# Mutations in a minibinder designed against Adagio protein 1

The target is Adagio protein 1 from Mesangiospermae, possibly a single domain of it.

Target sequence: MEWDSNSESDLSGDEEEEEEEEEEESGEGLLQPSPCGFVVTDALEPDNPLIYVNSVFEMVTGYRAEEVLGRNCRFLQCRGPFAKRRHPLVNPTVVAEIRRCLEEGIEFEGELLNFRKDGSPLMNRLRMTPIYGDDETITHIIGIQVFTEVTLDLGGSGQGTCKSIR

Starting binder sequence: QGQWEKFLAYFGFENEEELIDWFVENFAEAFRRRKGISEGQLERILRKLREVLRQAFREFREELDRLDLSDEELRRLFEEFFR

Folding the sequences together gives this model.
Amino acid sequence: MEWDSNSESDLSGDEEEEEEEEEEESGEGLLQPSPCGFVVTDALEPDNPLIYVNSVFEMVTGYRAEEVLGRNCRFLQCRGPFAKRRHPLVNPTVVAEIRRCLEEGIEFEGELLNFRKDGSPLMNRLRMTPIYGDDETITHIIGIQVFTEVTLDLGGSGQGTCKSIR
Amino acid sequence: QGQWEKFLAYFGFENEEELIDWFVENFAEAFRRRKGISEGQLERILRKLREVLRQAFREFREELDRLDLSDEELRRLFEEFFR
């Protein structure tokens, strides 16, 4: 089954009246320096919607916070905001392991093919860590992403599907 | 040493802990303002965030060392993502 049944697919959007403006986050002297994306979800809500993303996440993925808050991060597995389903090269075993870790409330660490808003591919070295409340209920999930650019190699190499661009 | 230390100095930090402290304090201010969360829960999140950041930065540093980037390539990478 190729549908991700939890994906709302990037359906509802009818807003953004003007083209996406690329905003430079280079404020004064010292930006929010971090070599990684950082996100937080509300684990008490269905499907772990995002409630916070940092500026690195926005700059690297091309998605602004206001367009992704309230959604599960799986949209990064689709090649661009108009793709209706997870890209075929996203490793389904890794996706299943992420789901298992979220359901069991345990940490996840792995690499997952993601895509920027413009459709360019990224390798996401993802770590997800649950945060427990006073009654041992998981209240939040913290996600840390180290993104690297990759080239999709679909030829007859027989090798993996992604390579670091370095 | 080298590439990680250049990264820290470029952003004005003397060491990794100073960077972590700065990031955590800014997160706490932004997160508390946006979401009604108890102080106890916030402290748990911040404590875990420090642990995760330390590990992520260590891994990032190791990757920088393995990539063997030229100084110019390293500066372009940082300016592209962190200016």

All structures and effects on binding described here are computational predictions rather than measurements.

## 1. Arg44→Leu + Phe82→Tyr

Arg44→Leu + Phe82→Tyr leaves predicted binding essentially unchanged. The mutant removes a positive charge from the binder's helix 3 and adds a hydroxyl to helix 4. Neither it nor the starting binder is placed reliably on the target, so contacts cannot be compared. The starting sequence remains the working design.

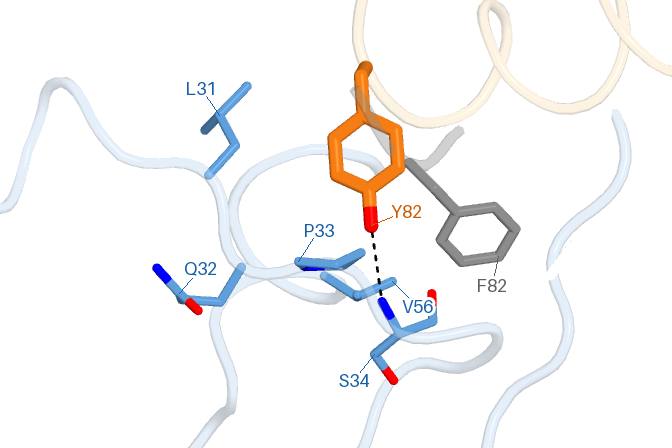
Phe82→Tyr near target Leu31, Gln32, Pro33 and Ser34, with the old binder laid onto the new pose, the old side chain gray, the new one orange and target residues blue. Dashes in these pictures mark polar contacts in a single prediction; the discussion ignores those that don't recur across predictions.

## 2. Glu59→Ala + Phe60→Leu

Glu59→Ala + Phe60→Leu is predicted to impair binding. Adjacent positions in helix 3 lose a carboxylate and an aromatic ring, but the binding mode is uncertain before and after, so no particular contact can be blamed. Both mutations are dropped.

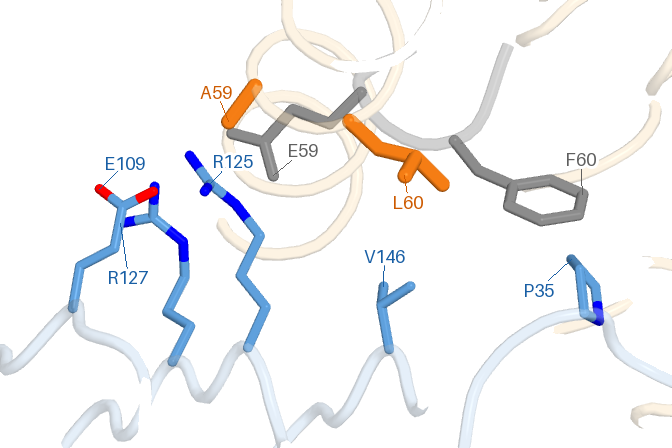
Glu59→Ala + Phe60→Leu, with target Pro35, Glu109, Arg125 and Arg127.

## 3. Glu80→Arg + Phe81→Tyr

With Glu80→Arg + Phe81→Tyr, computed binding goes up. The binder now takes a defined position on the target. In helix 4, Arg80 forms a salt bridge with target Glu149, although it also approaches the like charge of target Arg116, and Tyr81 rests against target Val60. Charge pairing and ring packing may both help to seat this helix, but their contributions cannot be separated. This mutant becomes the working design.

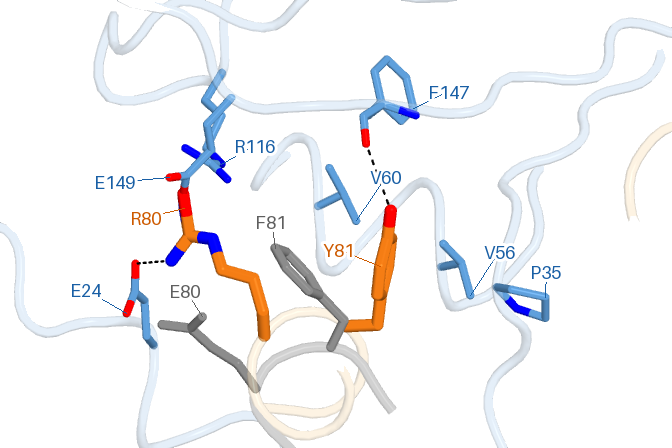
Glu80→Arg + Phe81→Tyr, with target Val56, Val60, Arg116 and Glu149.

## 4. Ile45→Gln + Tyr81→His

Ile45→Gln + Tyr81→His gives a large predicted loss. In the working design, Ile45 in helix 3 lies against target His140 and Tyr81 against target Val60, whereas the mutant has no dependable placement. Both replacements are more polar, which plausibly weakens packing at separate parts of the interface. Neither is kept.

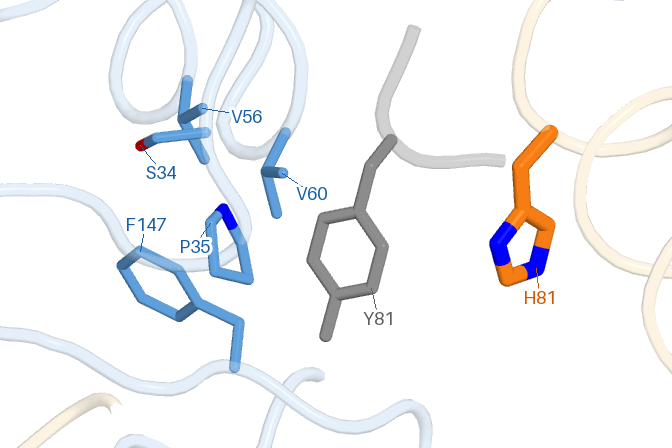
Tyr81→His near target Pro35, Val56 and Val60, with the mutant laid onto the earlier design's pose.

## 5. Arg83→Lys

Arg83→Lys makes no appreciable difference to computed binding. The binder's C-terminal arginine leans on target Met59, while lysine finds no lasting partner. Elsewhere, binder Glu59 gains a salt bridge with target Arg125. Either the terminal contact matters little or the new pairing offsets its loss. The working design retains Arg83.

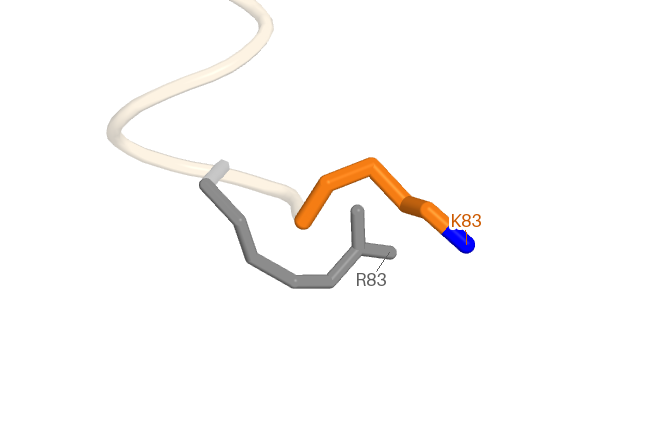
Arg83→Lys, with the old binder laid onto the new pose and no target residue close enough to draw.

## 6. Arg80→Ala + Arg83→Trp

The Arg80→Ala + Arg83→Trp mutant is predicted to bind more weakly. Its position on the target becomes uncertain. Alanine cannot make Arg80's salt bridge with target Glu149, and tryptophan puts a bulky ring where Arg83 meets target Met59. Either change, or the combined loss of positive charge, could be responsible. Both arginines stay.

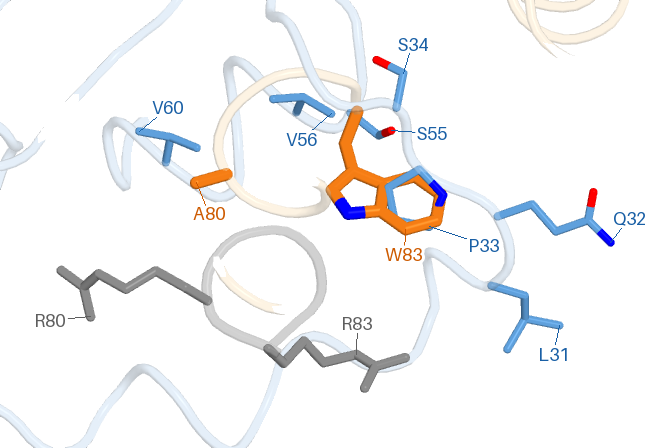
Arg80→Ala + Arg83→Trp near target Pro33, Ser34, Val56 and Val60, with the mutant laid onto the earlier design's pose.

## 7. Gln55→Arg

Gln55→Arg ranks about level with the working design. Gln55 in helix 3 only grazes target Arg127. The new arginine forms a salt bridge with target Glu107 but also lies against Arg127, bringing like charges together, and binder Leu49 loses its packing on target Ile142. These effects may cancel, as can happen where a surface carries both charges. The mutation is not adopted.

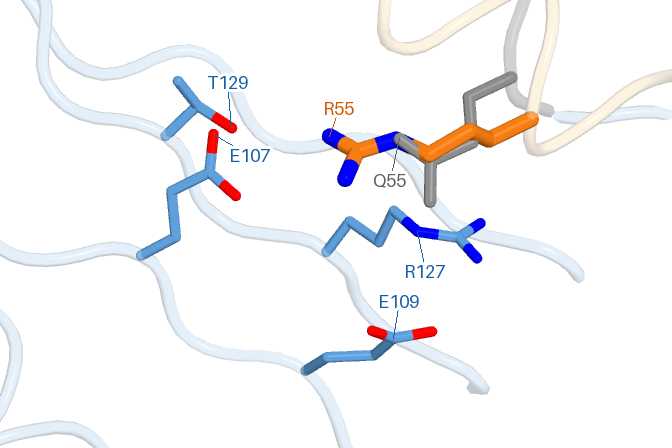
Gln55→Arg, with target Glu107, Glu109, Arg127 and Thr129.

## 8. Gln41→Val + Phe82→Val

Computed binding holds steady with Gln41→Val + Phe82→Val. Gln41 in helix 3 hydrogen-bonds to target Thr139 and packs against target His140, whereas valine only brushes that region. Position 82 loses a marginal contact with target Met59.

The binder also shifts. Its Phe31 replaces Ala30 against target Tyr52, its Ile45 replaces Leu49 against target Ile142, and its Arg44 hydrogen-bonds to the backbone of target Tyr132, while its Phe23 leaves target Phe38. The rearrangement seems to trade contacts of similar worth. The working design is unchanged.

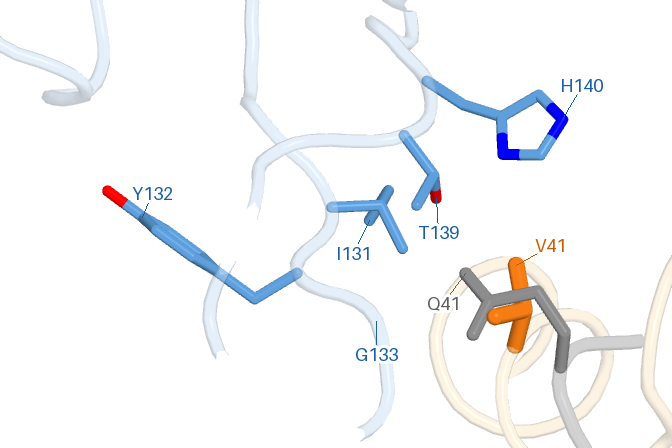
Gln41→Val, with target Ile131, Gly133, Thr139 and His140.

## 9. Phe27→Trp + Ile45→Val

Phe27→Trp + Ile45→Val ranks lower than the working design. Phe27 in helix 2 sits against Phe38, Val40 and Tyr52 on the target's strands, and Ile45 meets target His140. The mutant cannot be placed with confidence. Tryptophan may be too large for the first site, or valine too short for the second. Both mutations are discarded.

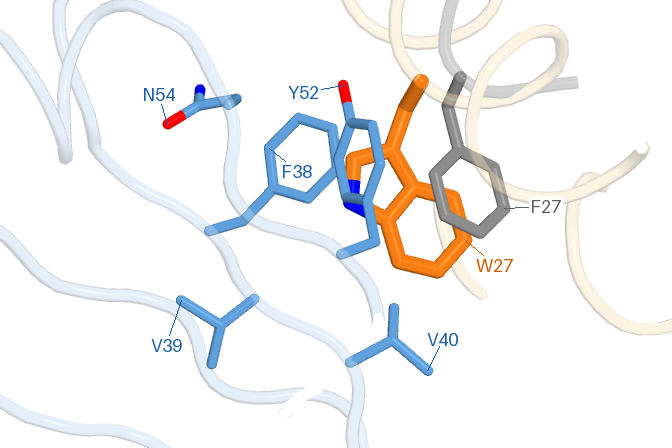
Phe27→Trp near target Phe38, Val40 and Tyr52, with the mutant laid onto the earlier design's pose.

## 10. Ala56→Phe + Glu59→Asp

A predicted loss follows Ala56→Phe + Glu59→Asp. In helix 3, Ala56 lightly touches target Arg127 and Ile144, and Glu59 forms a salt bridge with Arg127 despite the nearby target Glu109. No reliable binding mode emerges for the mutant. Phenylalanine may crowd the interface, and the shorter aspartate may reach the arginine less easily. Neither is carried forward.

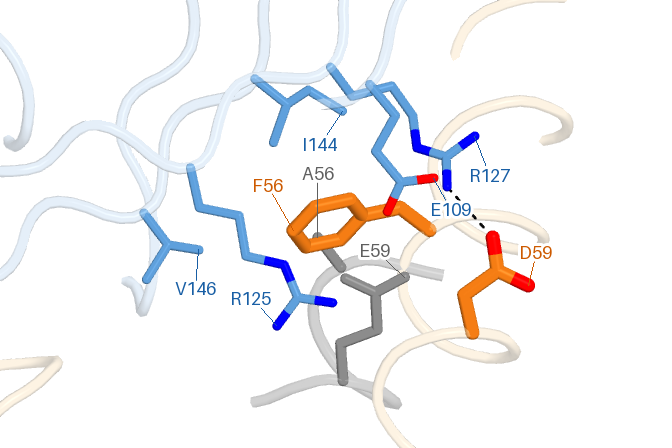
Ala56→Phe + Glu59→Asp, with target Glu109, Arg127 and Ile144.

## 11. Asn26→Gly + Gly40→Lys

Asn26→Gly + Gly40→Lys is predicted to improve binding. Neither original residue has a persistent contact with the target. Lys40 in helix 3 now forms a salt bridge with Asp134 in a target loop, while Gly26 in helix 2 just reaches target Tyr52. The salt bridge is a plausible source of the gain, and lysine also favors helices more than glycine does, but neither mutation is tested alone. Both enter the working design.

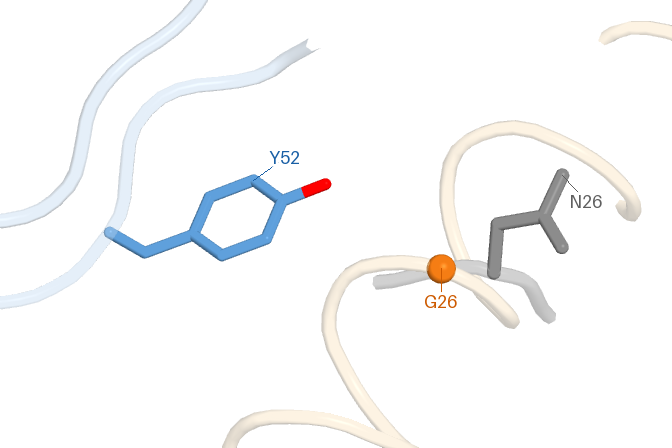
Asn26→Gly, with target Tyr52.

## 12. Arg44→Asn + Tyr81→Asp

Computed binding goes down sharply with Arg44→Asn + Tyr81→Asp. Arg44 forms a salt bridge with target Asp134, whereas asparagine merely skims target Ile131. Tyr81 covers target Ser34, Pro35 and Val60, but aspartate, small and charged, holds no contact with this largely nonpolar patch. Binder Leu67 also leaves target Pro33.

New packing of binder Gln41 on target His140 and binder Phe82 on target Met59 does not make up the difference. The loss probably reflects the missing salt bridge, the missing ring or both, and the mutant is set aside.

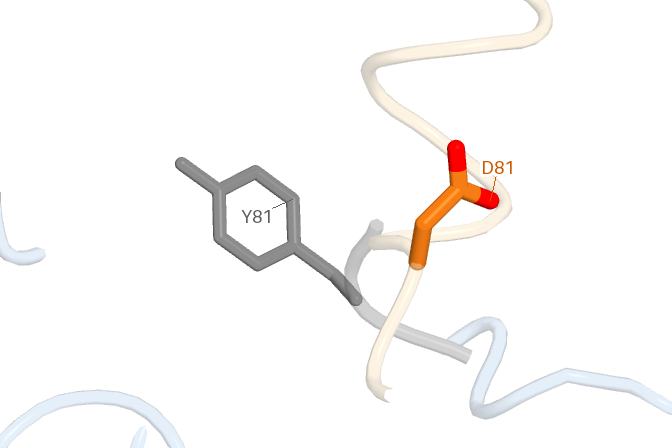
Tyr81→Asp, with the old binder laid onto the new pose and no target residue close enough to draw.

## 13. Val52→Leu

The single mutant Val52→Leu is predicted to bind more tightly. Val52 in helix 3 packs against target Ile144, and leucine extends that contact to Ile142 on the same strand. The longer side chain appears to fill this hydrophobic site better, and it is also a better helix former. With no accompanying mutation, the gain can be assigned to Leu52, which joins the working design.

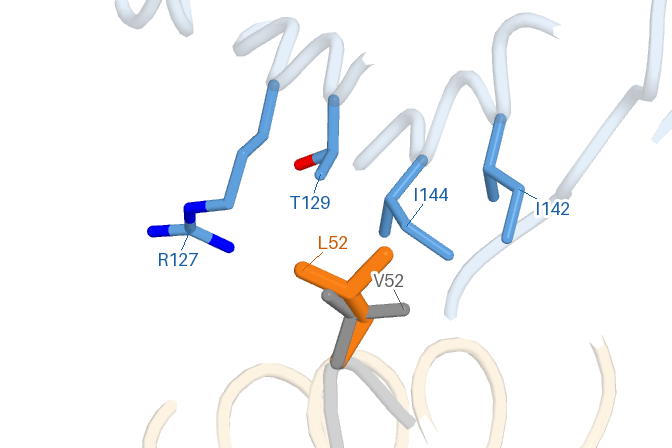
Val52→Leu, with target Arg127, Thr129, Ile142 and Ile144.

## 14. Leu52→His + Phe82→Tyr

Leu52→His + Phe82→Tyr ranks much lower. Histidine still meets target Ile142 and Ile144, and adds packing on target Arg127 and a hydrogen bond to target Thr129. Tyr82 exchanges phenylalanine's packing on target Pro35 and Val56 for a hydrogen bond to the backbone of target Ser34.

The binder moves, and its Phe31, Arg34 and Phe57 make new contacts. However, its Phe23 leaves target Val56, its Ala30 leaves target Tyr52, and its Phe27 loses a backbone hydrogen bond to that tyrosine. The added polar contacts seem a poor exchange for the original nonpolar fit. Neither mutation is retained.

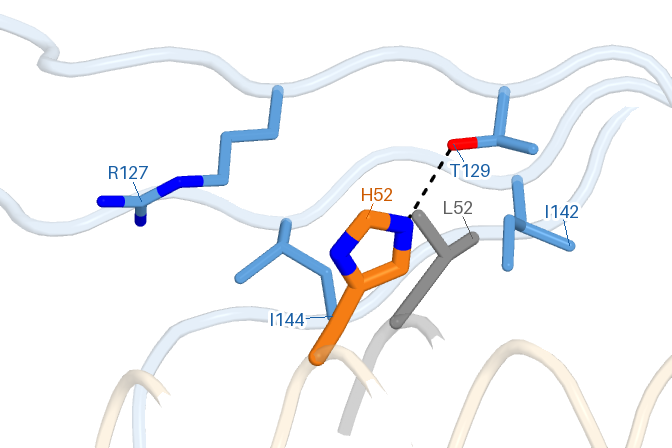
Leu52→His, with target Arg127, Thr129, Ile142 and Ile144.

## 15. Gln41→Glu + Leu52→Ile

Gln41→Glu + Leu52→Ile is predicted to impair binding severely. Glu41 lacks glutamine's hydrogen bond to target Thr139 and has only slight contact with target His140. Ile52 still packs against target Ile142 and Ile144, and also meets target Arg127 and Thr129. Elsewhere, binder Phe27 loses its backbone hydrogen bond to target Tyr52, and binder Arg80 approaches target Arg116.

Mutant 8 loses the Thr139 bond at no net cost, so that loss is an incomplete explanation. The added negative charge or isoleucine's branching near the backbone may matter, but the contacts do not settle this. The working design keeps Gln41 and Leu52.

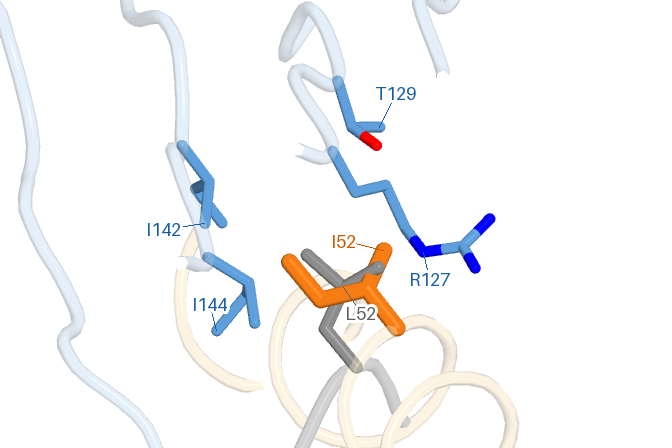
Leu52→Ile, with target Arg127, Thr129, Ile142 and Ile144.

## 16. Trp4→Tyr + Phe60→Trp

Trp4→Tyr + Phe60→Trp gives a large predicted gain. Position 4 in helix 1 has no stable target contact with either residue. Trp60 in helix 3 preserves phenylalanine's packing on the target loop of Pro33, Ser34 and Pro35, and adds hydrogen bonding to the backbone of Pro33 and Ser34. An indole suits such a loop because it offers both a broad face and an NH donor.

Binder Ile45, Phe57 and Leu77 gain packing on target Ile142, Pro35 and Leu31, respectively, and binder Glu59 moves clear of target Glu109. Binder Tyr81 and Phe82 give up target Val60 and Val56. The contacts point to Trp60, although Tyr4 could act through the binder's fold. Both pass into the working design.

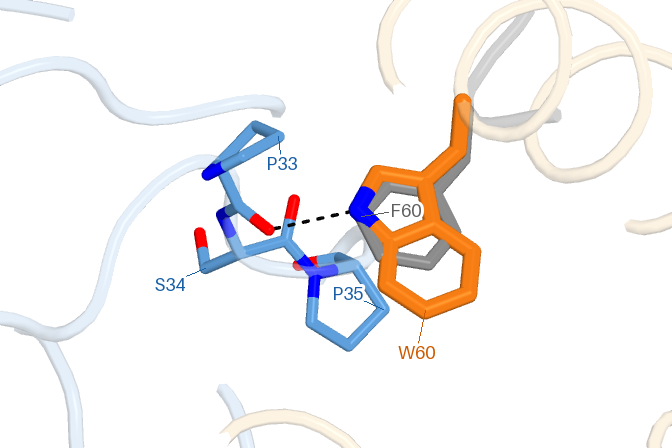
Phe60→Trp, with target Pro33, Ser34 and Pro35.

## 17. Leu53→Ile + Trp60→Ser

The Leu53→Ile + Trp60→Ser mutant is predicted to bind far more weakly. Ile53 in helix 3 packs against target Cys36 and Phe38, which leucine only grazes. Ser60, however, loses tryptophan's packing and hydrogen bonding, remaining in faint contact with target Pro33 and Ser34. Binder Ala30 and Leu77 also lose target Tyr52 and Gln32, respectively. Removal of the large ring is the likelier cause, and neither mutation is kept.

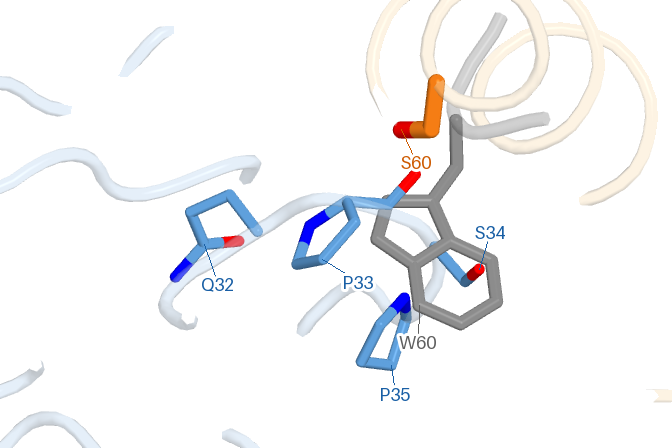
Trp60→Ser, with target Gln32, Pro33, Ser34 and Pro35.

## 18. Gln3→Lys + Trp60→Phe

Computed binding goes down with Gln3→Lys + Trp60→Phe. Position 3 in helix 1 has no regular target partner before or after. Phe60 still packs along target Pro33, Ser34 and Pro35, but the backbone hydrogen bonding disappears. Binder Ile45 loses target Ile142, and binder Tyr81 moves from target Met59 to Val60.

Because Tyr4 is still present, the result supports Trp60 as a contributor to the gain in mutant 16, although an effect of Lys3 is not excluded. The working design stays as it is.

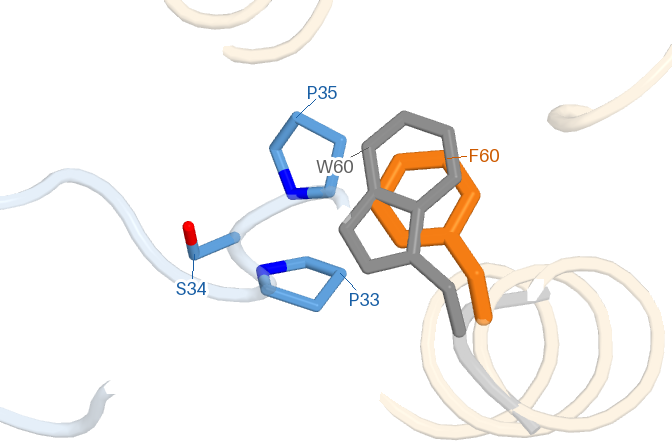
Trp60→Phe, with target Pro33, Ser34 and Pro35.

## Final design and preferences of the target

The best design overall is mutant 16, which carries Trp4→Tyr + Asn26→Gly + Gly40→Lys + Val52→Leu + Phe60→Trp + Glu80→Arg + Phe81→Tyr. It is predicted to bind far more tightly than the starting binder, and its interface is modelled with confidence.

Final binder sequence: QGQYEKFLAYFGFENEEELIDWFVEGFAEAFRRRKGISEKQLERILRKLRELLRQAFREWREELDRLDLSDEELRRLFERYFR

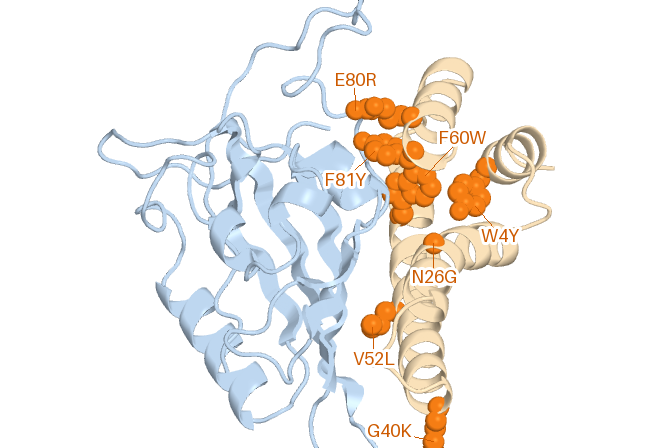
The final complex, with the target pale blue, the binder pale orange and side chains that differ from the start shown as orange spheres.

The predictions favor extensive packing around the target loop from Leu31 to Pro35. Binder position 60 does best with tryptophan, which both covers the loop and hydrogen-bonds to its backbone. Binder Tyr81 does likewise, bonding to the backbone of target Leu31, with support from binder Phe57, Leu64, Leu67, Leu77 and Phe82. Binder Arg80 also ends up against Leu31, no longer paired with target Glu149.

Along the target's strands, the favored side chains are mainly nonpolar and closely fitted. Leucine at binder position 52, against target Ile142 and Ile144, has the most direct support. Binder Ile45 and Leu49 also meet Ile142, while binder Phe23 and Phe27 cover target Phe38, with Phe27 reaching target Val40 and Tyr52. Around this core, the predictions favor complementary polar groups: binder Lys40 and Arg44 at target Asp134, binder Gln41 at target Tyr132 and Thr139, and binder Glu59 and Glu63 at target Arg127 and Arg166, respectively.

The predictions argue against smaller side chains at binder position 60, smaller polar ones at 81, histidine or isoleucine at 52, glutamine or valine at 45, and added bulk at 27 or 56. These cautions come from paired mutations, so each is provisional. An extra salt bridge or hydrogen bond brings no predicted benefit in the mutants where it comes with a nearby like charge or a shift that disrupts existing packing.